Engineer: The target is a DUF4919 domain-containing protein from Flavobacteriales: MSENDKKLIPYFQSKDLKKSDYAEIIKISNASLKEFPLNLRVMNFLGYIYHLDGNEAMANKVSHNFYGLFSAIFSSGDGRDCKTGFHVISVSHEYVVMNMLELEIASQGLSGDCDYLSLPKDKYKLPGVYFNITKLKEKGFDF

The starting antibody Fv, numbered sequentially along each chain, is: VH: EVQLVESGGGLMRPGGSLKLSCAASGFTFDDPNMSWVRQTPEKRLEWVAYINLILDLTYYADTEKGRFTISRDNAKNTLYLQLSSLKIEDTAMYYCVRKIPHYRYTVYWGQGTSVTVSS VL: DIKMTQSPSSMYASLGERVTFTCKASQDVNNLLSWFQQRPGKSPKTLIYRATLLEDGVPSRFSGSGSGQDYSLTISSLEYEDMGVYFCLQYKNRPLTFGGGTKLELK

Predicted structure:
Amino acid sequence: MSENDKKLIPYFQSKDLKKSDYAEIIKISNASLKEFPLNLRVMNFLGYIYHLDGNEAMANKVSHNFYGLFSAIFSSGDGRDCKTGFHVISVSHEYVVMNMLELEIASQGLSGDCDYLSLPKDKYKLPGVYFNITKLKEKGFDF
Amino acid sequence: EVQLVESGGGLMRPGGSLKLSCAASGFTFDDPNMSWVRQTPEKRLEWVAYINLILDLTYYADTEKGRFTISRDNAKNTLYLQLSSLKIEDTAMYYCVRKIPHYRYTVYWGQGTSVTVSS
Amino acid sequence: DIKMTQSPSSMYASLGERVTFTCKASQDVNNLLSWFQQRPGKSPKTLIYRATLLEDGVPSRFSGSGSGQDYSLTISSLEYEDMGVYFCLQYKNRPLTFGGGTKLELK
């Protein structure tokens, strides 16, 4: 977890964001996205903050990138078994994807080389969703 | 412009069947989630069914389990709700509803289609 | 399921009056709550999302407040077009659940 992402945690958890916080959140969020341009959680939050700050042009730009990444993830597989799991680059992507799909997670684990997020029994016709984490080798980072 | 247009409602006797349709257009972002919500004559709102458009995964309210089927036709950008074994209690205005799960978490409503079940 | 309790069930108020509706959730919904208006014969229209944020095109006389389990919608100065039924909706947990509505009638 980057230092910028750590700085954002209190803001992610805040129930009472103040207008005085927006400039700092935007600064930290943009710094985080320079380090990890595909950080879905930060993209979503930054779009929200730009919207609250009245900067709809930037809110829309970030949202376009956010949904563009979702389109890429959804086209990478069908989530139905390990070989055709959705390709993501971090565990945080898995949780953002499950939230986007409005799916309740019963448990998280491994199935072979894949992450497997199970769904509640008897609630869906699908027992869970498979993800493949693509490790970034650039500069030696693992996510 | 965002539009959700429902059709297929009508007057039915108990035990009958109807297929409701919802045509969706004008969405800028390809959000995977669609639902059916109904409003009773007493104006009470009830969630009925949900479909995940990416996984074709369906989920139903407990009270409607086994009688209704949600489906879609991606080529026509249309959501369906098949109502079977209709009861008088199913009398309602049926809306298709699209929730945007990104930073706004807002809800778009269709115009509704009326279903009346009476003997 | 998260139960939503809305009060009052109906209200009479005069033009220009300040009115407040309340919505209680059976558990913490973490501000994932929306308010919407339904005018007679019309489909619902979202007014407030995330408990406090005004939807685009909604007049500034509408405001939302609250946290945890307790939420309110306020109209600062009632206008004729505000007549209708007001609902709250929680979307923290599936299924989506709705308050019973507050019918607002003008004197």

Analyst: All structures and changes in binding here are computed, not measured.

Engineer: What does heavy Y103I in CDR-H3 do?

Analyst: It is predicted to be helpful, and this mutant becomes the parent. The tyrosine lies against target G47, Y48 and H51. Isoleucine keeps the backbone hydrogen bond to target N44 but nestles among N44, G47, S63, F66 and Y67. A compact, branched hydrophobe probably fits between these helical residues better than a long ring.

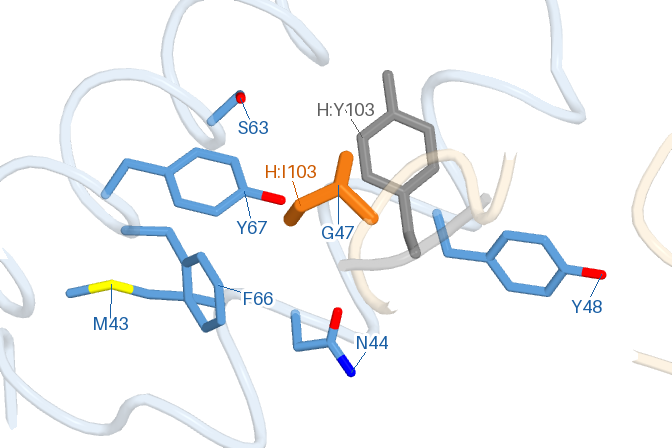
Heavy Y103I is shown near target N44, G47, Y48, S63, F66 and Y67, with the old side chain gray, the new one orange and the target blue. Only one of the repeated predictions is pictured each time, with dashes for its possible hydrogen bonds; the text goes by what most predictions agree on, which may be fewer bonds.

Engineer: What about light N93K in CDR-L3?

Analyst: That is predicted to be harmful, so the parent stays. Neither residue holds a steady contact with the target. Heavy T58 and Y59 lose touch with target K125 while other contacts form, but these distant shifts offer no clear explanation.

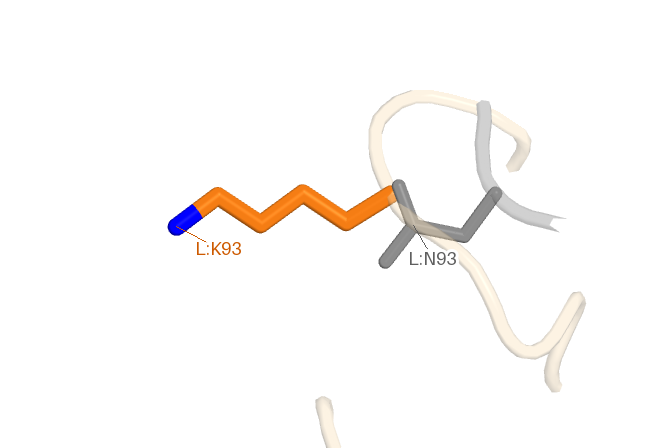
Light N93K is shown, with no target residue close enough to draw.

Engineer: And heavy P32M in CDR-H1?

Analyst: The prediction is very harmful. Proline rests against target M100, whereas methionine finds no lasting partner. The rigid ring may shape the loop in a way that a flexible side chain cannot, so proline stays.

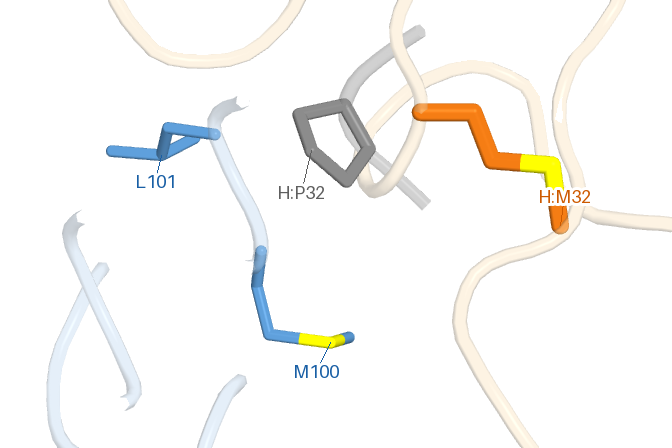
Heavy P32M is shown with target M100 and L101.

Engineer: How do heavy P32E, I103T and Y105F fare together?

Analyst: They are predicted to be very harmful and are dropped. In the parent, heavy P32 touches target M100, heavy I103 fills its helical niche, and heavy Y105 hydrogen bonds to target N44 and leans on Y48. The mutant has no reliable bound structure. Added polarity at hydrophobic contacts or the missing hydroxyl could matter, but no single mutation can be blamed.

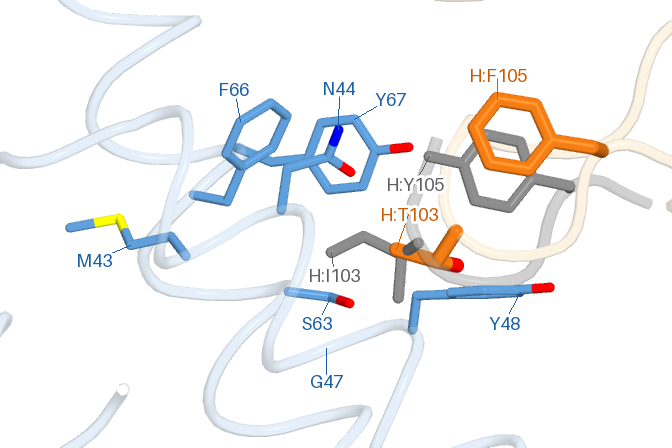
Heavy I103T and Y105F are shown near target N44, G47, Y48, S63, F66 and Y67.

Engineer: What happens with heavy P101K in CDR-H3?

Analyst: It is predicted to be harmless, with about the same result as the parent, which is retained. Proline has no steady contact here, while lysine reaches target N99 and E102. However, heavy N33 loses its hydrogen bond to target E102 and heavy R104 its bond to target N60, so gains and losses may cancel.

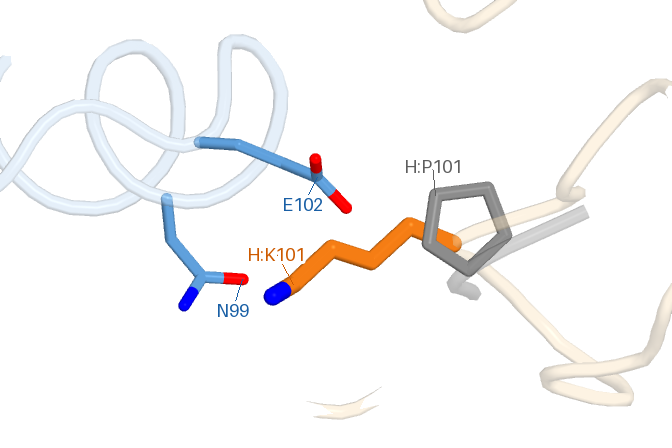
Heavy P101K is shown with target N99 and E102.

Engineer: And its neighbor, heavy H102G?

Analyst: This mutation is predicted to be strongly harmful and is set aside. Histidine sits against target F66 and M100 and hydrogen bonds to N99. With glycine, the complex cannot be modelled with confidence. In this parent's loop, there may be nothing to replace those contacts.

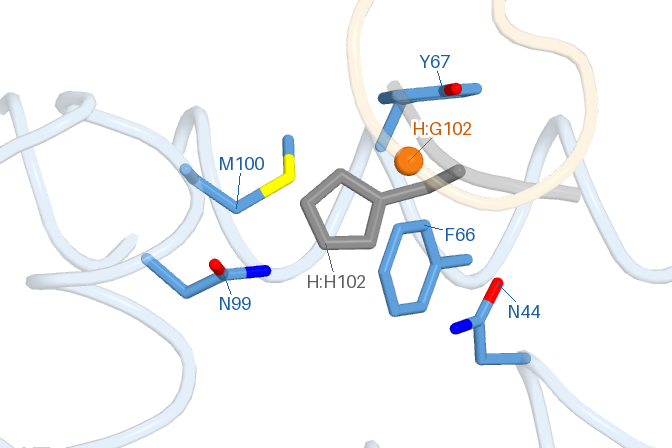
Heavy H102G is shown with target N44, F66, Y67, N99 and M100.

Engineer: What does heavy Y105L do in the same loop?

Analyst: Leucine is predicted to be very harmful, so tyrosine remains. The hydrogen bond to target N44 and the contact with Y48 vanish without replacement, and heavy I103 slips off target F66. The tyrosine may help support the loop as well as touch the target.

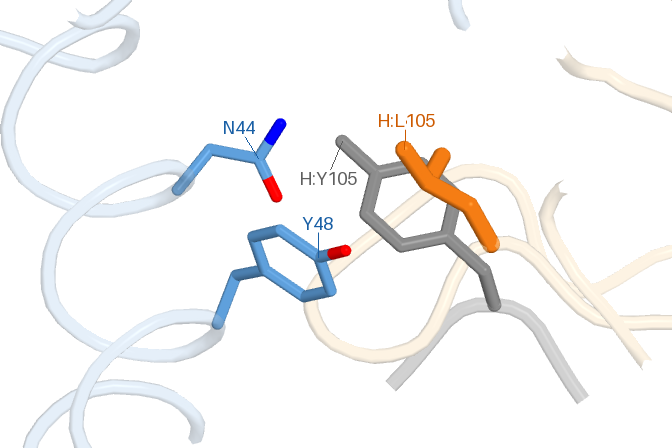
Heavy Y105L is shown with target N44 and Y48.

Engineer: What about heavy Y50E in CDR-H2, with heavy I103A and R104H?

Analyst: The combination is predicted to be harmful and is not kept. Heavy Y50 only grazes target L101 and E102, and glutamate puts a like charge near E102. Alanine gives up the packing of heavy I103, just brushing target N44 and Y48. Histidine still touches target H51 and hydrogen bonds to it, but loses arginine's salt bridge to E56 and bond to N60. Any of these could contribute.

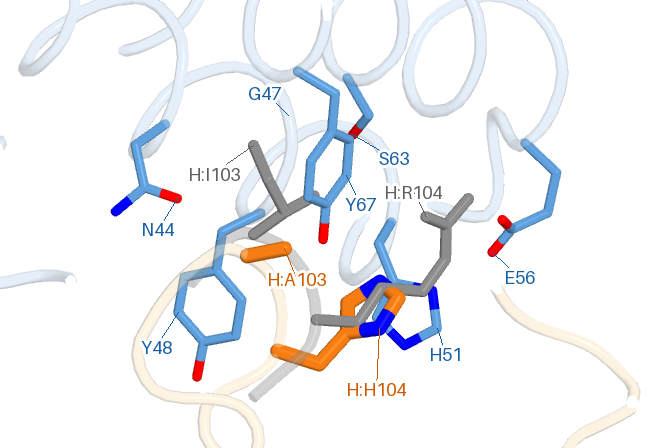
Heavy I103A and R104H are shown near target N44, G47, Y48, H51, E56, S63 and Y67.

Engineer: How does heavy N33Q in CDR-H1 turn out?

Analyst: Although conservative, it is predicted to be very harmful, and asparagine stays. Both amides hydrogen bond to the backbone of target M100, but glutamine leaves E102 and lies against L101. Heavy P32 also loses target M100. Since heavy P101K shed the E102 hydrogen bond harmlessly, the extra length disturbing nearby packing seems the likelier cause.

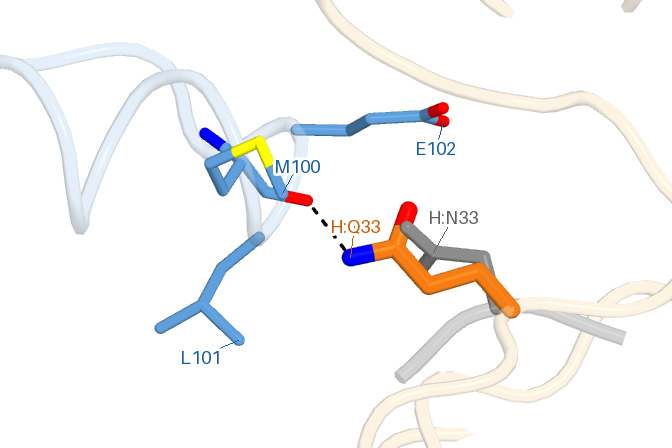
Heavy N33Q is shown with target M100, L101 and E102.

Engineer: And heavy R104L in CDR-H3?

Analyst: The predicted effect is severely harmful, leaving the parent unchanged. Arginine touches target H51, pairs with E56 and hydrogen bonds to N60, while the leucine mutant yields no dependable binding arrangement. This polar patch plausibly suits a positive side chain better than a hydrophobic one.

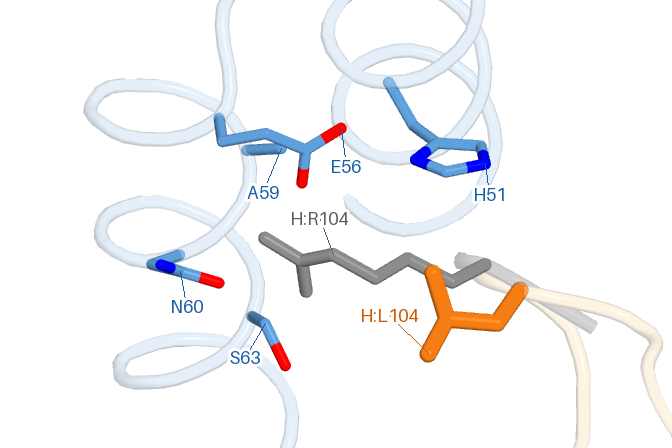
Heavy R104L is shown with target H51, E56, A59, N60 and S63.

Engineer: What comes of heavy D30K, N52D and Y105T, one in each heavy CDR?

Analyst: Together they are predicted to be very harmful and are discarded. In the parent, heavy D30 skims target Y67, heavy N52 hydrogen bonds to the backbone of target L101, and heavy Y105 engages target N44 and Y48. The mutant's placement is too uncertain to assign contacts. It reverses a charge, removes a hydrogen bond donor and loses a ring, and those effects cannot be separated.

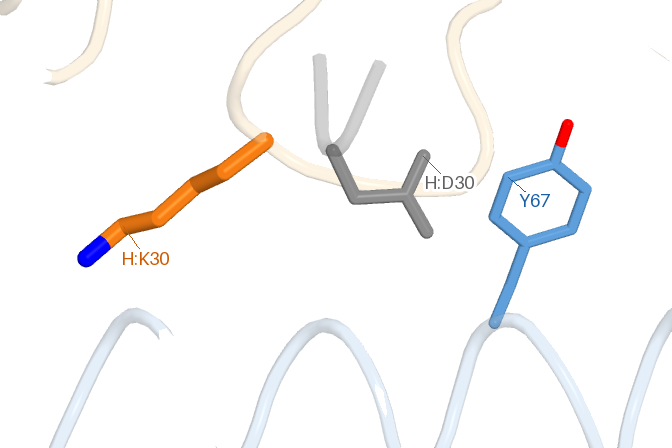
Heavy D30K is shown with target Y67.

Engineer: What about light L53V in CDR-L2?

Analyst: Valine is predicted to be harmful, so leucine is retained. Both touch target L52, and the contacts do not explain the difference. The shorter side chain may cover this hydrophobic helical surface less well.

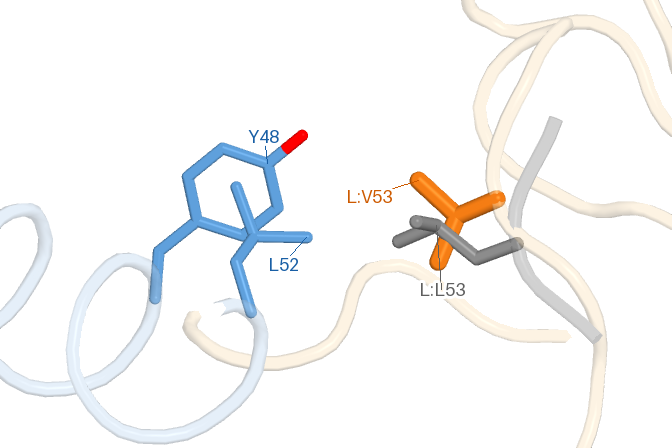
Light L53V is shown with target Y48 and L52.

Engineer: What if heavy P101K, H102G and R104K are combined?

Analyst: This mutant is predicted to be helpful and becomes the parent. Where proline had no steady contact, heavy K101 lies along target N99, M100 and E102, and its backbone hydrogen bonds to Y67. Glycine gives up histidine's contacts, only skimming target N44, F66 and Y67. Heavy K104 loses arginine's links to target E56 and N60 and just grazes H51 and Y67. Elsewhere, heavy F29 gains target F70, F74 and M100, while heavy Y105 loses its bond to target N44.

Alone, heavy P101K is predicted to be harmless and H102G very harmful, so context matters. Glycine may let the loop rearrange while heavy K101 takes over at target N99 and M100, but the result belongs to the whole set.

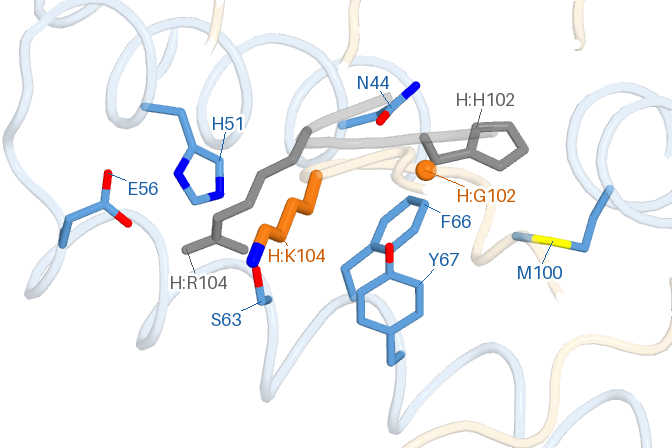
Heavy H102G and R104K are shown near target N44, H51, E56, S63, F66, Y67 and M100.

Engineer: And light Y91L in CDR-L3?

Analyst: It too is predicted to be helpful, and it is carried forward. Neither residue steadily touches the target. Heavy K101 gains a hydrogen bond to the backbone of target N99, and light Y49 gains one to target H51, while heavy F29 loses its new contacts. The effect is presumably indirect, perhaps through how CDR-H3 settles against the light chain.

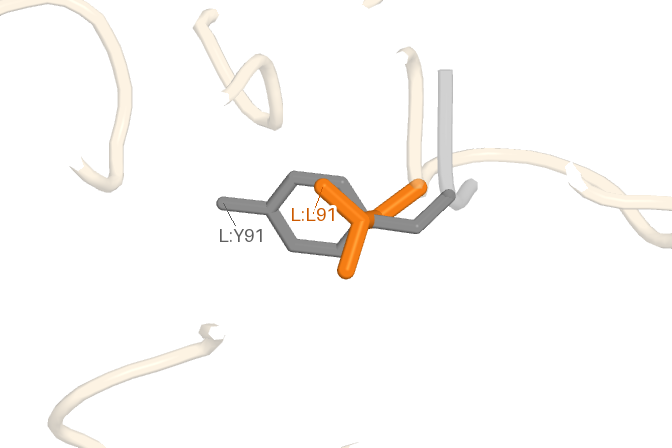
Light Y91L is shown, with no target residue close enough to draw.

Engineer: Which design is best overall?

Analyst: The one carrying heavy P101K, H102G, Y103I and R104K with light Y91L. It has a confidently modelled interface and is predicted to bind far better than the start: VH: EVQLVESGGGLMRPGGSLKLSCAASGFTFDDPNMSWVRQTPEKRLEWVAYINLILDLTYYADTEKGRFTISRDNAKNTLYLQLSSLKIEDTAMYYCVRKIKGIKYTVYWGQGTSVTVSS VL: DIKMTQSPSSMYASLGERVTFTCKASQDVNNLLSWFQQRPGKSPKTLIYRATLLEDGVPSRFSGSGSGQDYSLTISSLEYEDMGVYFCLQLKNRPLTFGGGTKLELK

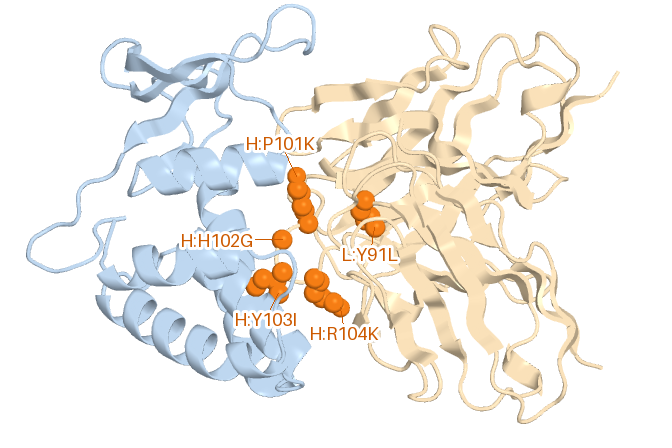
The final complex is shown with the target pale blue, the binder pale orange and the changed side chains as orange spheres.

Engineer: So what does this target want from a binder?

Analyst: The predictions favor a branched hydrophobe at heavy 103, against target G47, V62, S63, F66 and Y67, with CDR-H3 backbone hydrogen bonds to N44 and Y67. Positive side chains at heavy 99, heavy 101 and light 94 pair with target E102. Heavy I54 and L55 cover target F86 and L101, heavy N52 bonds to the L101 backbone, and light L53 covers target Y48, H51 and L52.

They also favor keeping heavy P32, N33 and Y105, a positive residue at heavy 104, and leucine at light 91. Glycine at heavy 102 is favored only alongside the lysines at heavy 101 and 104. The predictions argue against lengthening heavy 33, shortening light 53, placing lysine at light 93 or leucine at heavy 104, and, less certainly, bringing negative charge near target E102.